The target was cob(I)alamin adenosyltransferase from Dehalogenimonas, possibly a single domain of it.

Target sequence: MTERKGMIQVFLGEGHVETSAAIGTAIRAAGYGLKVHIVFFGSASAEDITRSGTLNRLPGVVVDLVDSSDKFSLLDSDSTFLNAGGENFDVVVFDQVLSRGEQRISGERILELLKVDHGKTEIILTGNYANEKVIGVADLVTGCECEKC

Starting minibinder: GRNLIVVLPIPDTKTLEEVAEEVEKVKKELLERYRKEGDVVLEDIVVFRDGGGPIVVYFFFFPN

Predicted complex (target, then binder):
């Protein structure tokens, strides 16, 4: 049996199109019967809560809204992102963790998490900027564009 | 080649027939646009509606 390692992908875009692209990717993966964990960082608007509820109704999709760096440190245990409630995820999305400016999760913290053995789990990081170190560990960089915005 | 995801938001005032027409129009435009570049294939189209909100269409292009 040949085991494939999960890829680390970086979704880059402007105006949060990369968030929408990651959601589309999650929906596509769920359509194939894969288990997906989406972690959204930021304050939860009524629209964000409604969207998260809709996504959570999809078979195999789990959504977390994280509004504090302290909460993310609690998710820092190696298995929390890859395994919740005894369930291994096929895909994990960390949304809006790649930014030029100040962000809720430092770039060094992201690199530390990416060193953890994630097995077959595909990891997707989104944002508008990825520094040289992040690009160096990524297996793929995906451009995200909005048509008719 | 590279991965490319194109996102098409469609106003919630459109009927399903209008959505289907817009998707086909944009699909043809994207295929022509990237056909000249020669190294991407349209692998999938995903349509999602967020609880009665706007419809978002995702075009997934992968390297040939």
């Amino acid at each position: 049996m040949t085991e494939r390692k999960g890829m680390i992908q970086v979704f880059l875009g402007e105006g949060h199109v990369e968030t929408s692209a990651a959601i589309g990717t999650a929906i596509r993966a769920a359509g194939y019967g894969l288990k997906v964990h989406i972690v959204f960082f930021g304050s939860a608007s009524a629209e964000d809560i409604t969207r998260s509820g809709t996504l959570n109704r999809l078979p195999g999709v789990v959504v977390d809204l994280v509004d504090s760096s302290d909460k993310f440190s609690l998710l820092d245990s190696d298995s929390t992102f890859l395994n919740a409630g005894g369930e291994n995820f096929d895909v994990v999305v960390f949304d809006q963790v790649l930014s030029r400016g100040e962000q809720r999760i430092s770039g060094e913290r992201i690199l530390e998490l990416l060193k953890v053995d994630h097995g077959k789990t595909e990891i997707i990081l989104t944002g508008n900027y990825a520094n040289e170190k992040v690009i160096g560990v990524a297996d793929l960089v995906t451009g995200c564009e909005c048509e008719k915005c | 080649g590279r991965n490319l995801i194109v996102v098409l938001p469609i106003p919630d005032t459109k009927t399903l027939e209008e959505v289907a027409e817009e998707v086909e129009k944009v699909k043809k435009e994207l295929l022509e646009r990237y056909r000249k570049e020669g190294d991407v294939v349209l692998e999938d189209i995903v349509v999602f509606r967020d609880g009665g909100g706007p419809i978002v269409v995702y075009f997934f292009f992968f390297p040939n």

All structures and binding effects described here were predicted by computation rather than measured.

The first round made F60->T in the binder's third strand, and the mutation was predicted to be strongly deleterious. The phenyl ring had lain against target G24, T25 and R28, and with threonine the binder could not be placed reliably. A glycine leaves room on a helix surface for a flat ring, and threonine was probably too short to cover it.

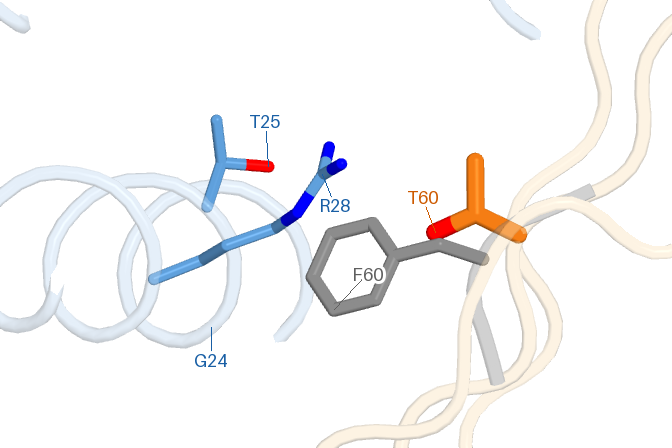
F60->T beside target G24, T25 and R28, with the old side chain gray, the new one orange and target residues blue. Throughout, dashed lines are the polar contacts of just the one model drawn; a bond that most other predictions lack is treated as absent in the text.

In round two, F48->M on the second strand was expected to reduce affinity. F48 had touched target I27, T54 and L55, whereas methionine kept I27 and otherwise reached L58. Binder D44 also lost its hydrogen bond to target Y32. The flexible chain, though hydrophobic, may have filled this patch less well than a ring.

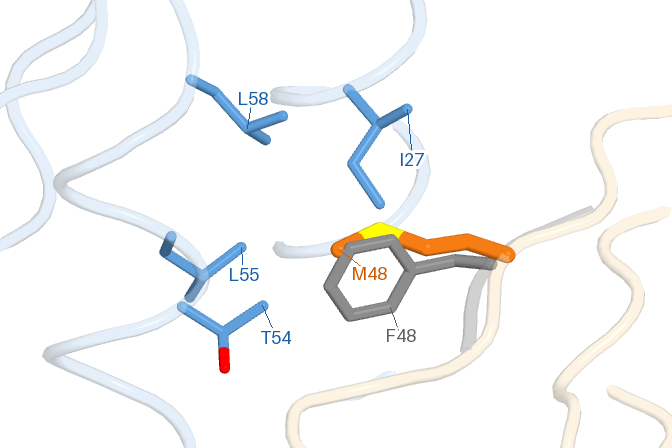
F48->M with target I27, T54, L55 and L58.

Round three tried F48->E, which the calculation strongly disfavored. No well-defined binding mode remained. The likely cost was burying a carboxylate against target I27 and L55, where the ring had provided nonpolar contact.

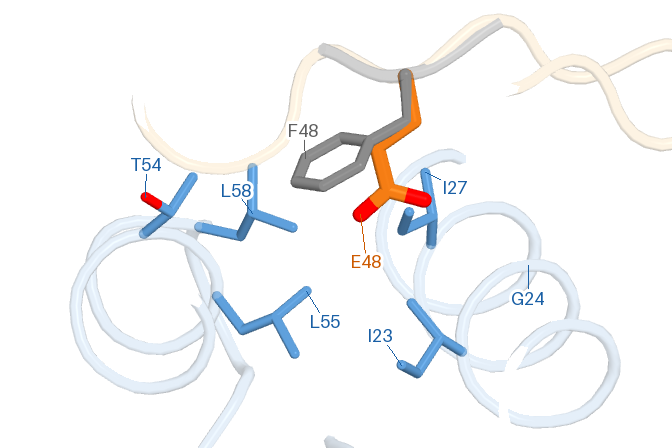
F48->E laid onto the parent's pose, among target I23, G24, I27, T54, L55 and L58.

K27->A, in the binder's helix, came in round four and was predicted to be beneficial. Neither side chain made a persistent contact with the target. Elsewhere, binder D50 settled against target T54, while binder F48 and F62 lost their packing with target L55 and R28, respectively. These shifts did not explain the gain, though alanine's preference for helices may have helped. This variant became the parent.

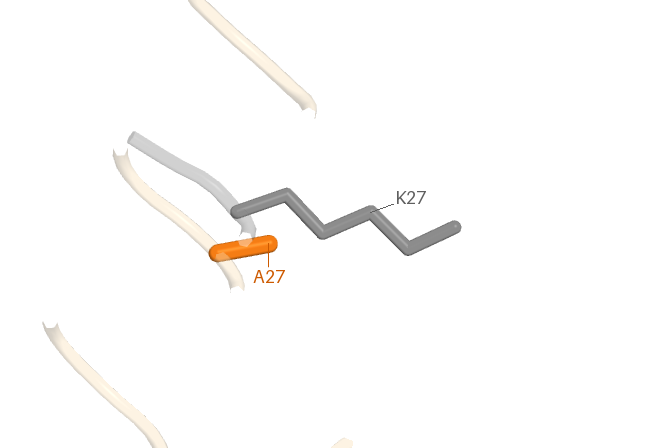
K27->A, with no target residue near enough to be drawn.

Round five paired V26->K with D44->S and was predicted to destabilize the complex. Binder V26 had only grazed target E147 and K148, and lysine formed a salt bridge to E147. On the second strand, serine kept a hydrogen bond to target R28 but gave up the aspartate's salt bridge and packing there, along with its bond to target Y32. Those losses may have outweighed the new ion pair, but neither mutation was tested alone.

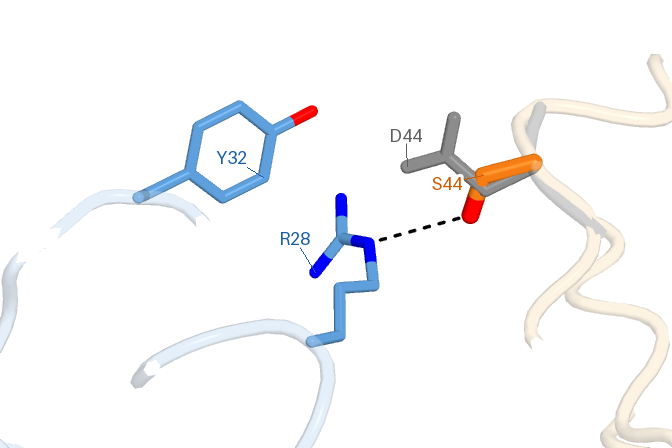
D44->S next to target R28 and Y32.

R2->Y, in round six, was predicted to be neutral. At the start of the first strand, tyrosine rested on target V141, which arginine had merely brushed. Binder N3 gained a backbone hydrogen bond to V141 and binder E43 a salt bridge to target R28, while binder D50 lost its hydrogen bond to target T54. The added contacts brought no net advantage, and the parent was kept.

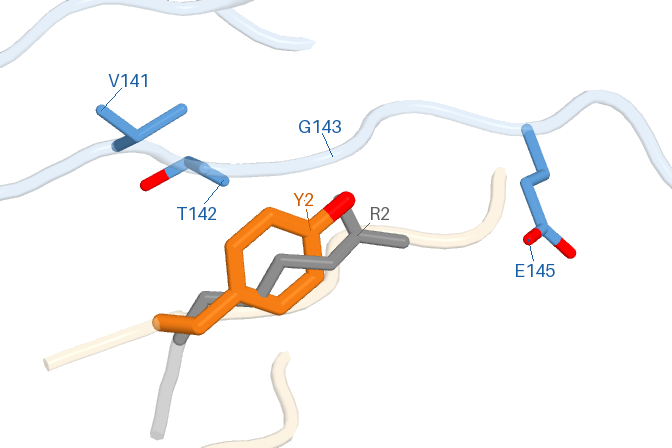
R2->Y alongside target V141, T142, G143 and E145.

Round seven reversed a charge on the binder's helix with E21->K, and affinity was expected to stay about the same. Neither residue engaged the target, which probably explained the tolerance, although binder N3 lost contact with target L140. The mutation was not carried forward.

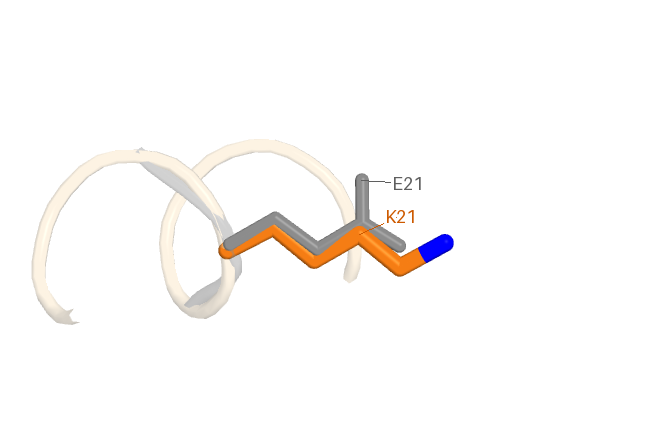
E21->K, with no target residue within drawing range.

The calculation disfavored round eight's combination of Y34->R and F60->Y. Y34, on the binder's helix, had both leaned on and hydrogen-bonded to target E145, and arginine substituted a salt bridge. Y60 stayed against target R28 but traded packing with G24 and T25 for hydrogen bonds, while binder Y58 gained hydrogen bonds to target S20. Polar groups must shed water to form such bonds, so these may not have repaid the lost packing. Either mutation could have been responsible.

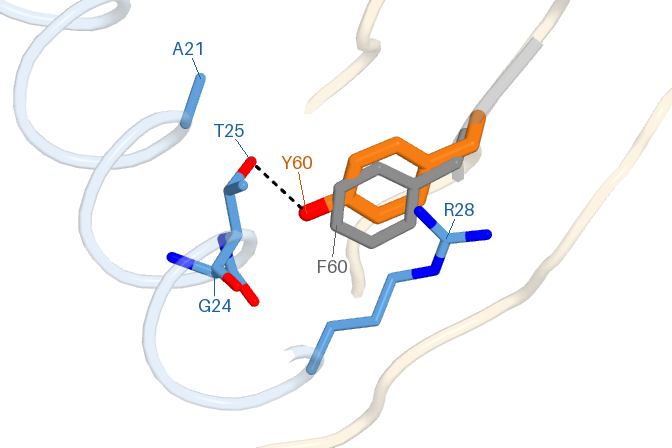
F60->Y with target A21, G24, T25 and R28.

Round nine introduced P9->V and Y58->S, together expected to reduce affinity sharply. In the parent, first-strand P9 sat against target C146 and C149, and third-strand Y58 covered target S20 and G24. The variant had no dependable docked position. Removing a ring from the target helix was a plausible cause, but so was losing proline's backbone constraint.

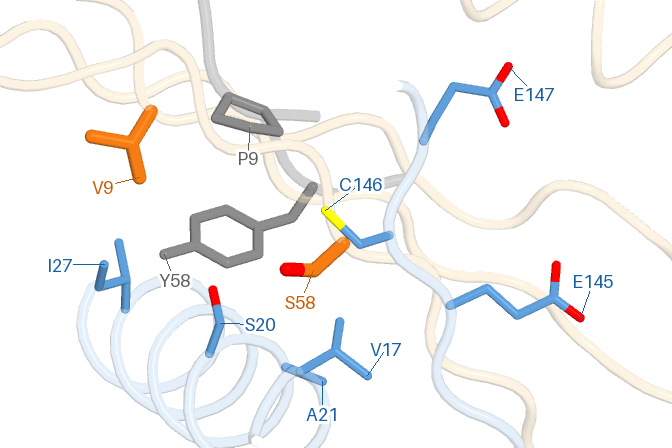
Y58->S and P9->V laid onto the parent's pose, with target V17, S20, A21, I27, E145, C146 and E147.

In round ten, L4->F with F62->R was predicted to be neutral, and the parent stayed. Binder L4 had contacted target G143 and E145, and phenylalanine retained only G143. F62 had scarcely reached target R28, and arginine found no lasting partner, while binder E43 formed a salt bridge to R28. Position 62 therefore looked peripheral, although opposing effects could have cancelled.

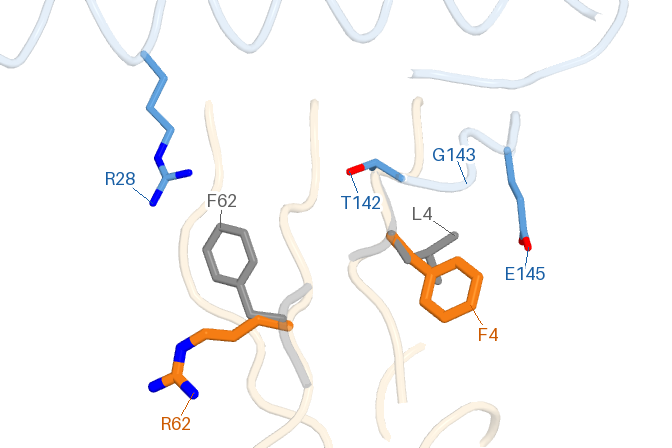
L4->F and F62->R with target R28, T142, G143 and E145.

V6->K and Y34->S, in round eleven, were predicted to destabilize the complex severely. First-strand V6 had made only glancing contact with target E145 and E147, and binder Y34 had held E145. Despite offering a positive charge near these glutamates, the variant could not be docked with confidence. Serine may have been too short to reach E145, or lysine may have disturbed the binder's own packing.

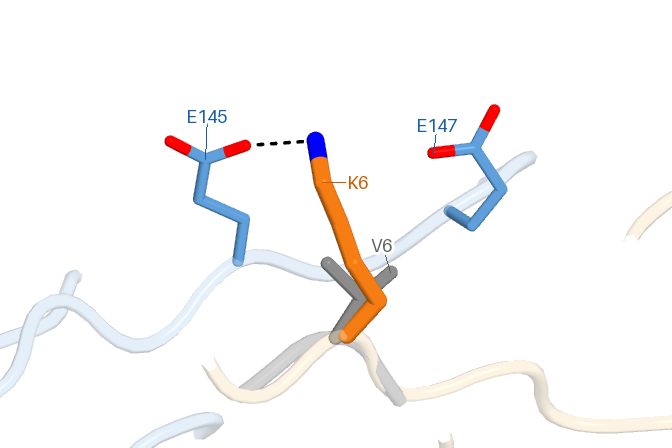
V6->K near target E145 and E147.

Round twelve combined I5->W with F48->Y, and the calculation heavily disfavored the pair. Binder I5 had nestled among target F11, A21 and T142 while its backbone paired with G143 and E145, joining the first strand to the target's sheet. Binder F48 had met target I27 and T54. No convincing complex emerged, perhaps because tryptophan crowded the strand pairing, though the added hydroxyl at 48 could also have contributed.

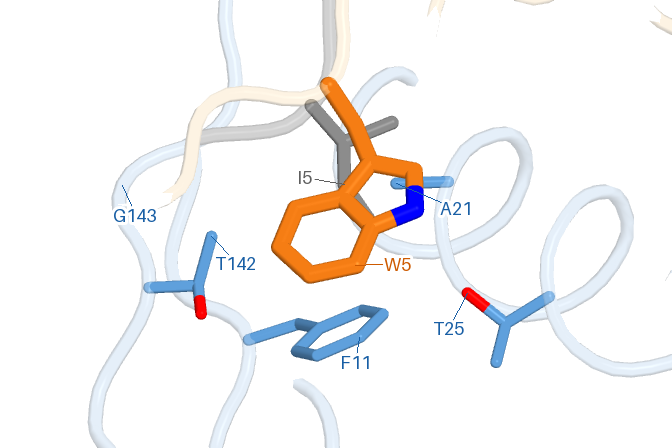
I5->W among target F11, A21, T25, T142 and G143.

Y34->Q was made alone in round thirteen and was predicted to be highly deleterious. Glutamine kept neither the tyrosine's hydrogen bond nor its packing with target E145. Binder N3 also left target L140 and binder D50 lost its bond to target T54, although binder F48 regained target L55. Hydrogen-bonding capacity alone seemed insufficient at 34, where the side chain apparently needed tyrosine's reach or bulk.

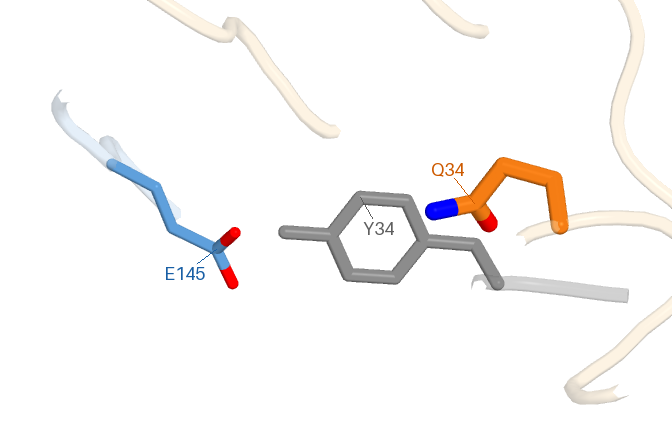
Y34->Q beside target E145.

A large drop in affinity was expected from V6->A in round fourteen. Valine had skimmed target E145 and E147, and alanine still skimmed E145. Binder L4 lost its contact with E145, while binder L30 gained one with E147. Such small changes hardly accounted for the result. Valine favors β-strands and may have supported the first strand from within the binder's fold.

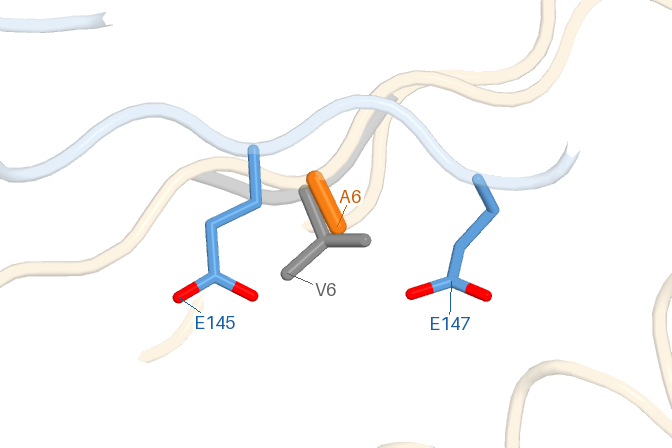
V6->A with target E145 and E147.

Round fifteen's L4->M was disfavored by the calculation. Methionine touched target G143 and E145 just as leucine had, while binder F48 picked up target L55 and binder N3 lost target L140. The contacts offered no clear explanation, though ordering a more flexible side chain may have carried a cost.

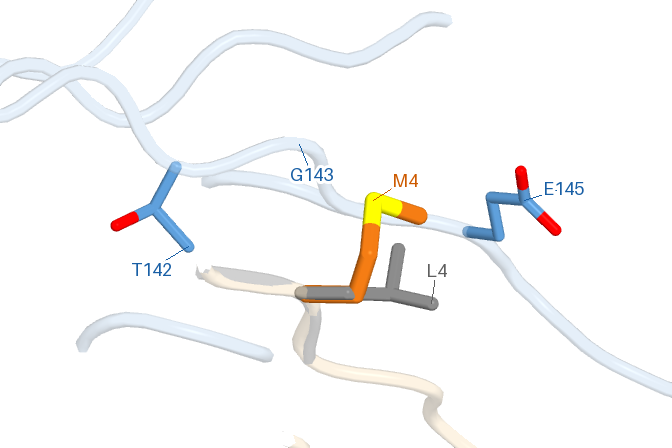
L4->M against target T142, G143 and E145.

In round sixteen, I5->F and L8->H were predicted to destabilize the complex greatly. Both lay on the first strand, where I5 had fitted against target F11, A21 and T142, and L8 had lain along target E147 and K148. The binder's placement became uncertain. As with tryptophan, a ring at 5 may have been too bulky, but the more polar histidine could have shared the blame.

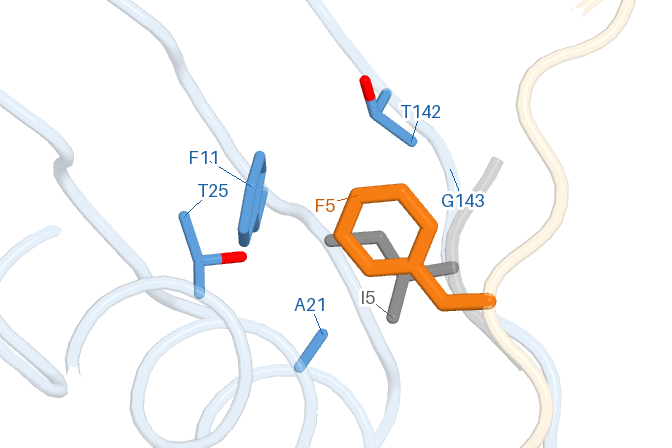
I5->F with target F11, A21, T25, T142 and G143.

Round seventeen paired I5->F with Y34->F and was predicted to be strongly deleterious. Phenylalanine at 34 lacked the hydroxyl that had bonded to target E145, and no reliable arrangement of the two chains was found. Every variant with an aromatic residue at binder position 5 had now behaved this way, suggesting limited room near target F11, though each had carried a second mutation.

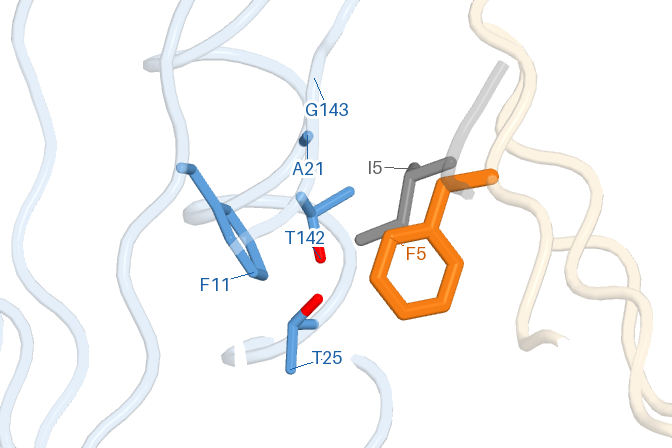
I5->F surrounded by target F11, A21, T25, T142 and G143.

Round eighteen made R49->K and P54->Y, which together were expected to enhance affinity greatly. Neither position, on the second and third strands respectively, held a steady target contact before or after. Elsewhere, binder L30 met target E147, binder V46 met target G24, and binder E43 formed a salt bridge to target R28. Binder N3 and L4 drew away from target G143, with N3 also leaving L140. The benefit was presumably indirect, perhaps because replacing proline let the third strand settle differently, but the two mutations were never separated. Both were kept.

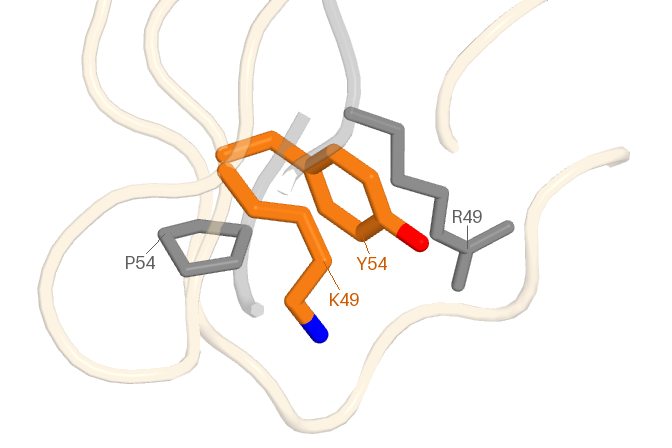
R49->K and P54->Y, with no target residue close enough to be drawn.

That variant, carrying K27->A, R49->K and P54->Y, was the best overall, and the calculation favored it strongly over the starting design.

Final sequence: GRNLIVVLPIPDTKTLEEVAEEVEKVAKELLERYRKEGDVVLEDIVVFKDGGGYIVVYFFFFPN

Its interface was modelled with confidence. Binder F48 lay against target I23 and I27, and binder D50 formed a salt bridge with target R51. Binder V57 touched target G24, and binder F59 covered target G24, T25 and R28, the patch originally held by F60. This suggested that the third strand had shifted register in the final model.

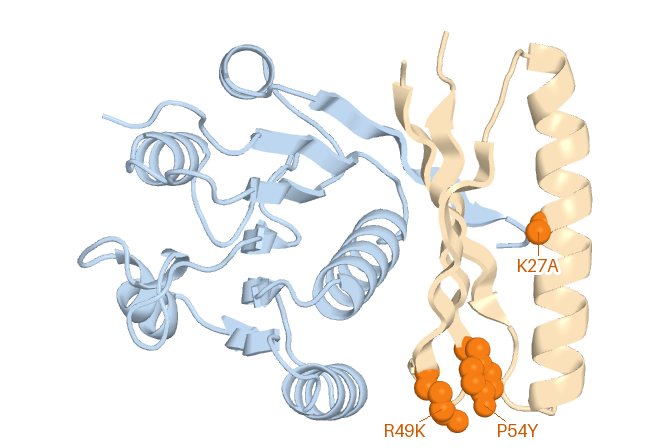
The final complex, with the target pale blue, the binder pale orange and side chains that differ from the start as orange spheres.

Overall, the predictions favored a binder that paired a strand with target G143 to E147 and laid hydrophobic side chains over the neighboring helix. On that binder strand they preferred branched aliphatic residues: I5 by target F11 and A21, V6 despite its slight contact, and leucine over methionine at 4. Binder V7, never varied, added backbone pairing and contact with the helix. Phenylalanine was preferred at binder position 48, against target I27, and a phenyl ring from position 60 or 59 covered target G24, T25 and R28. Around this core, the favored designs kept binder Y34 on target E145 and an acidic side chain, D44 and finally E43 as well, at target R28.

The calculation disfavored shrinking the central rings or making them polar, and it disfavored every variant with an aromatic residue at binder position 5 or without tyrosine at 34. Extra hydrogen bonds and salt bridges did not guarantee an advantage. The predicted gains came from keeping the contact residues and changing positions that did not themselves hold the target.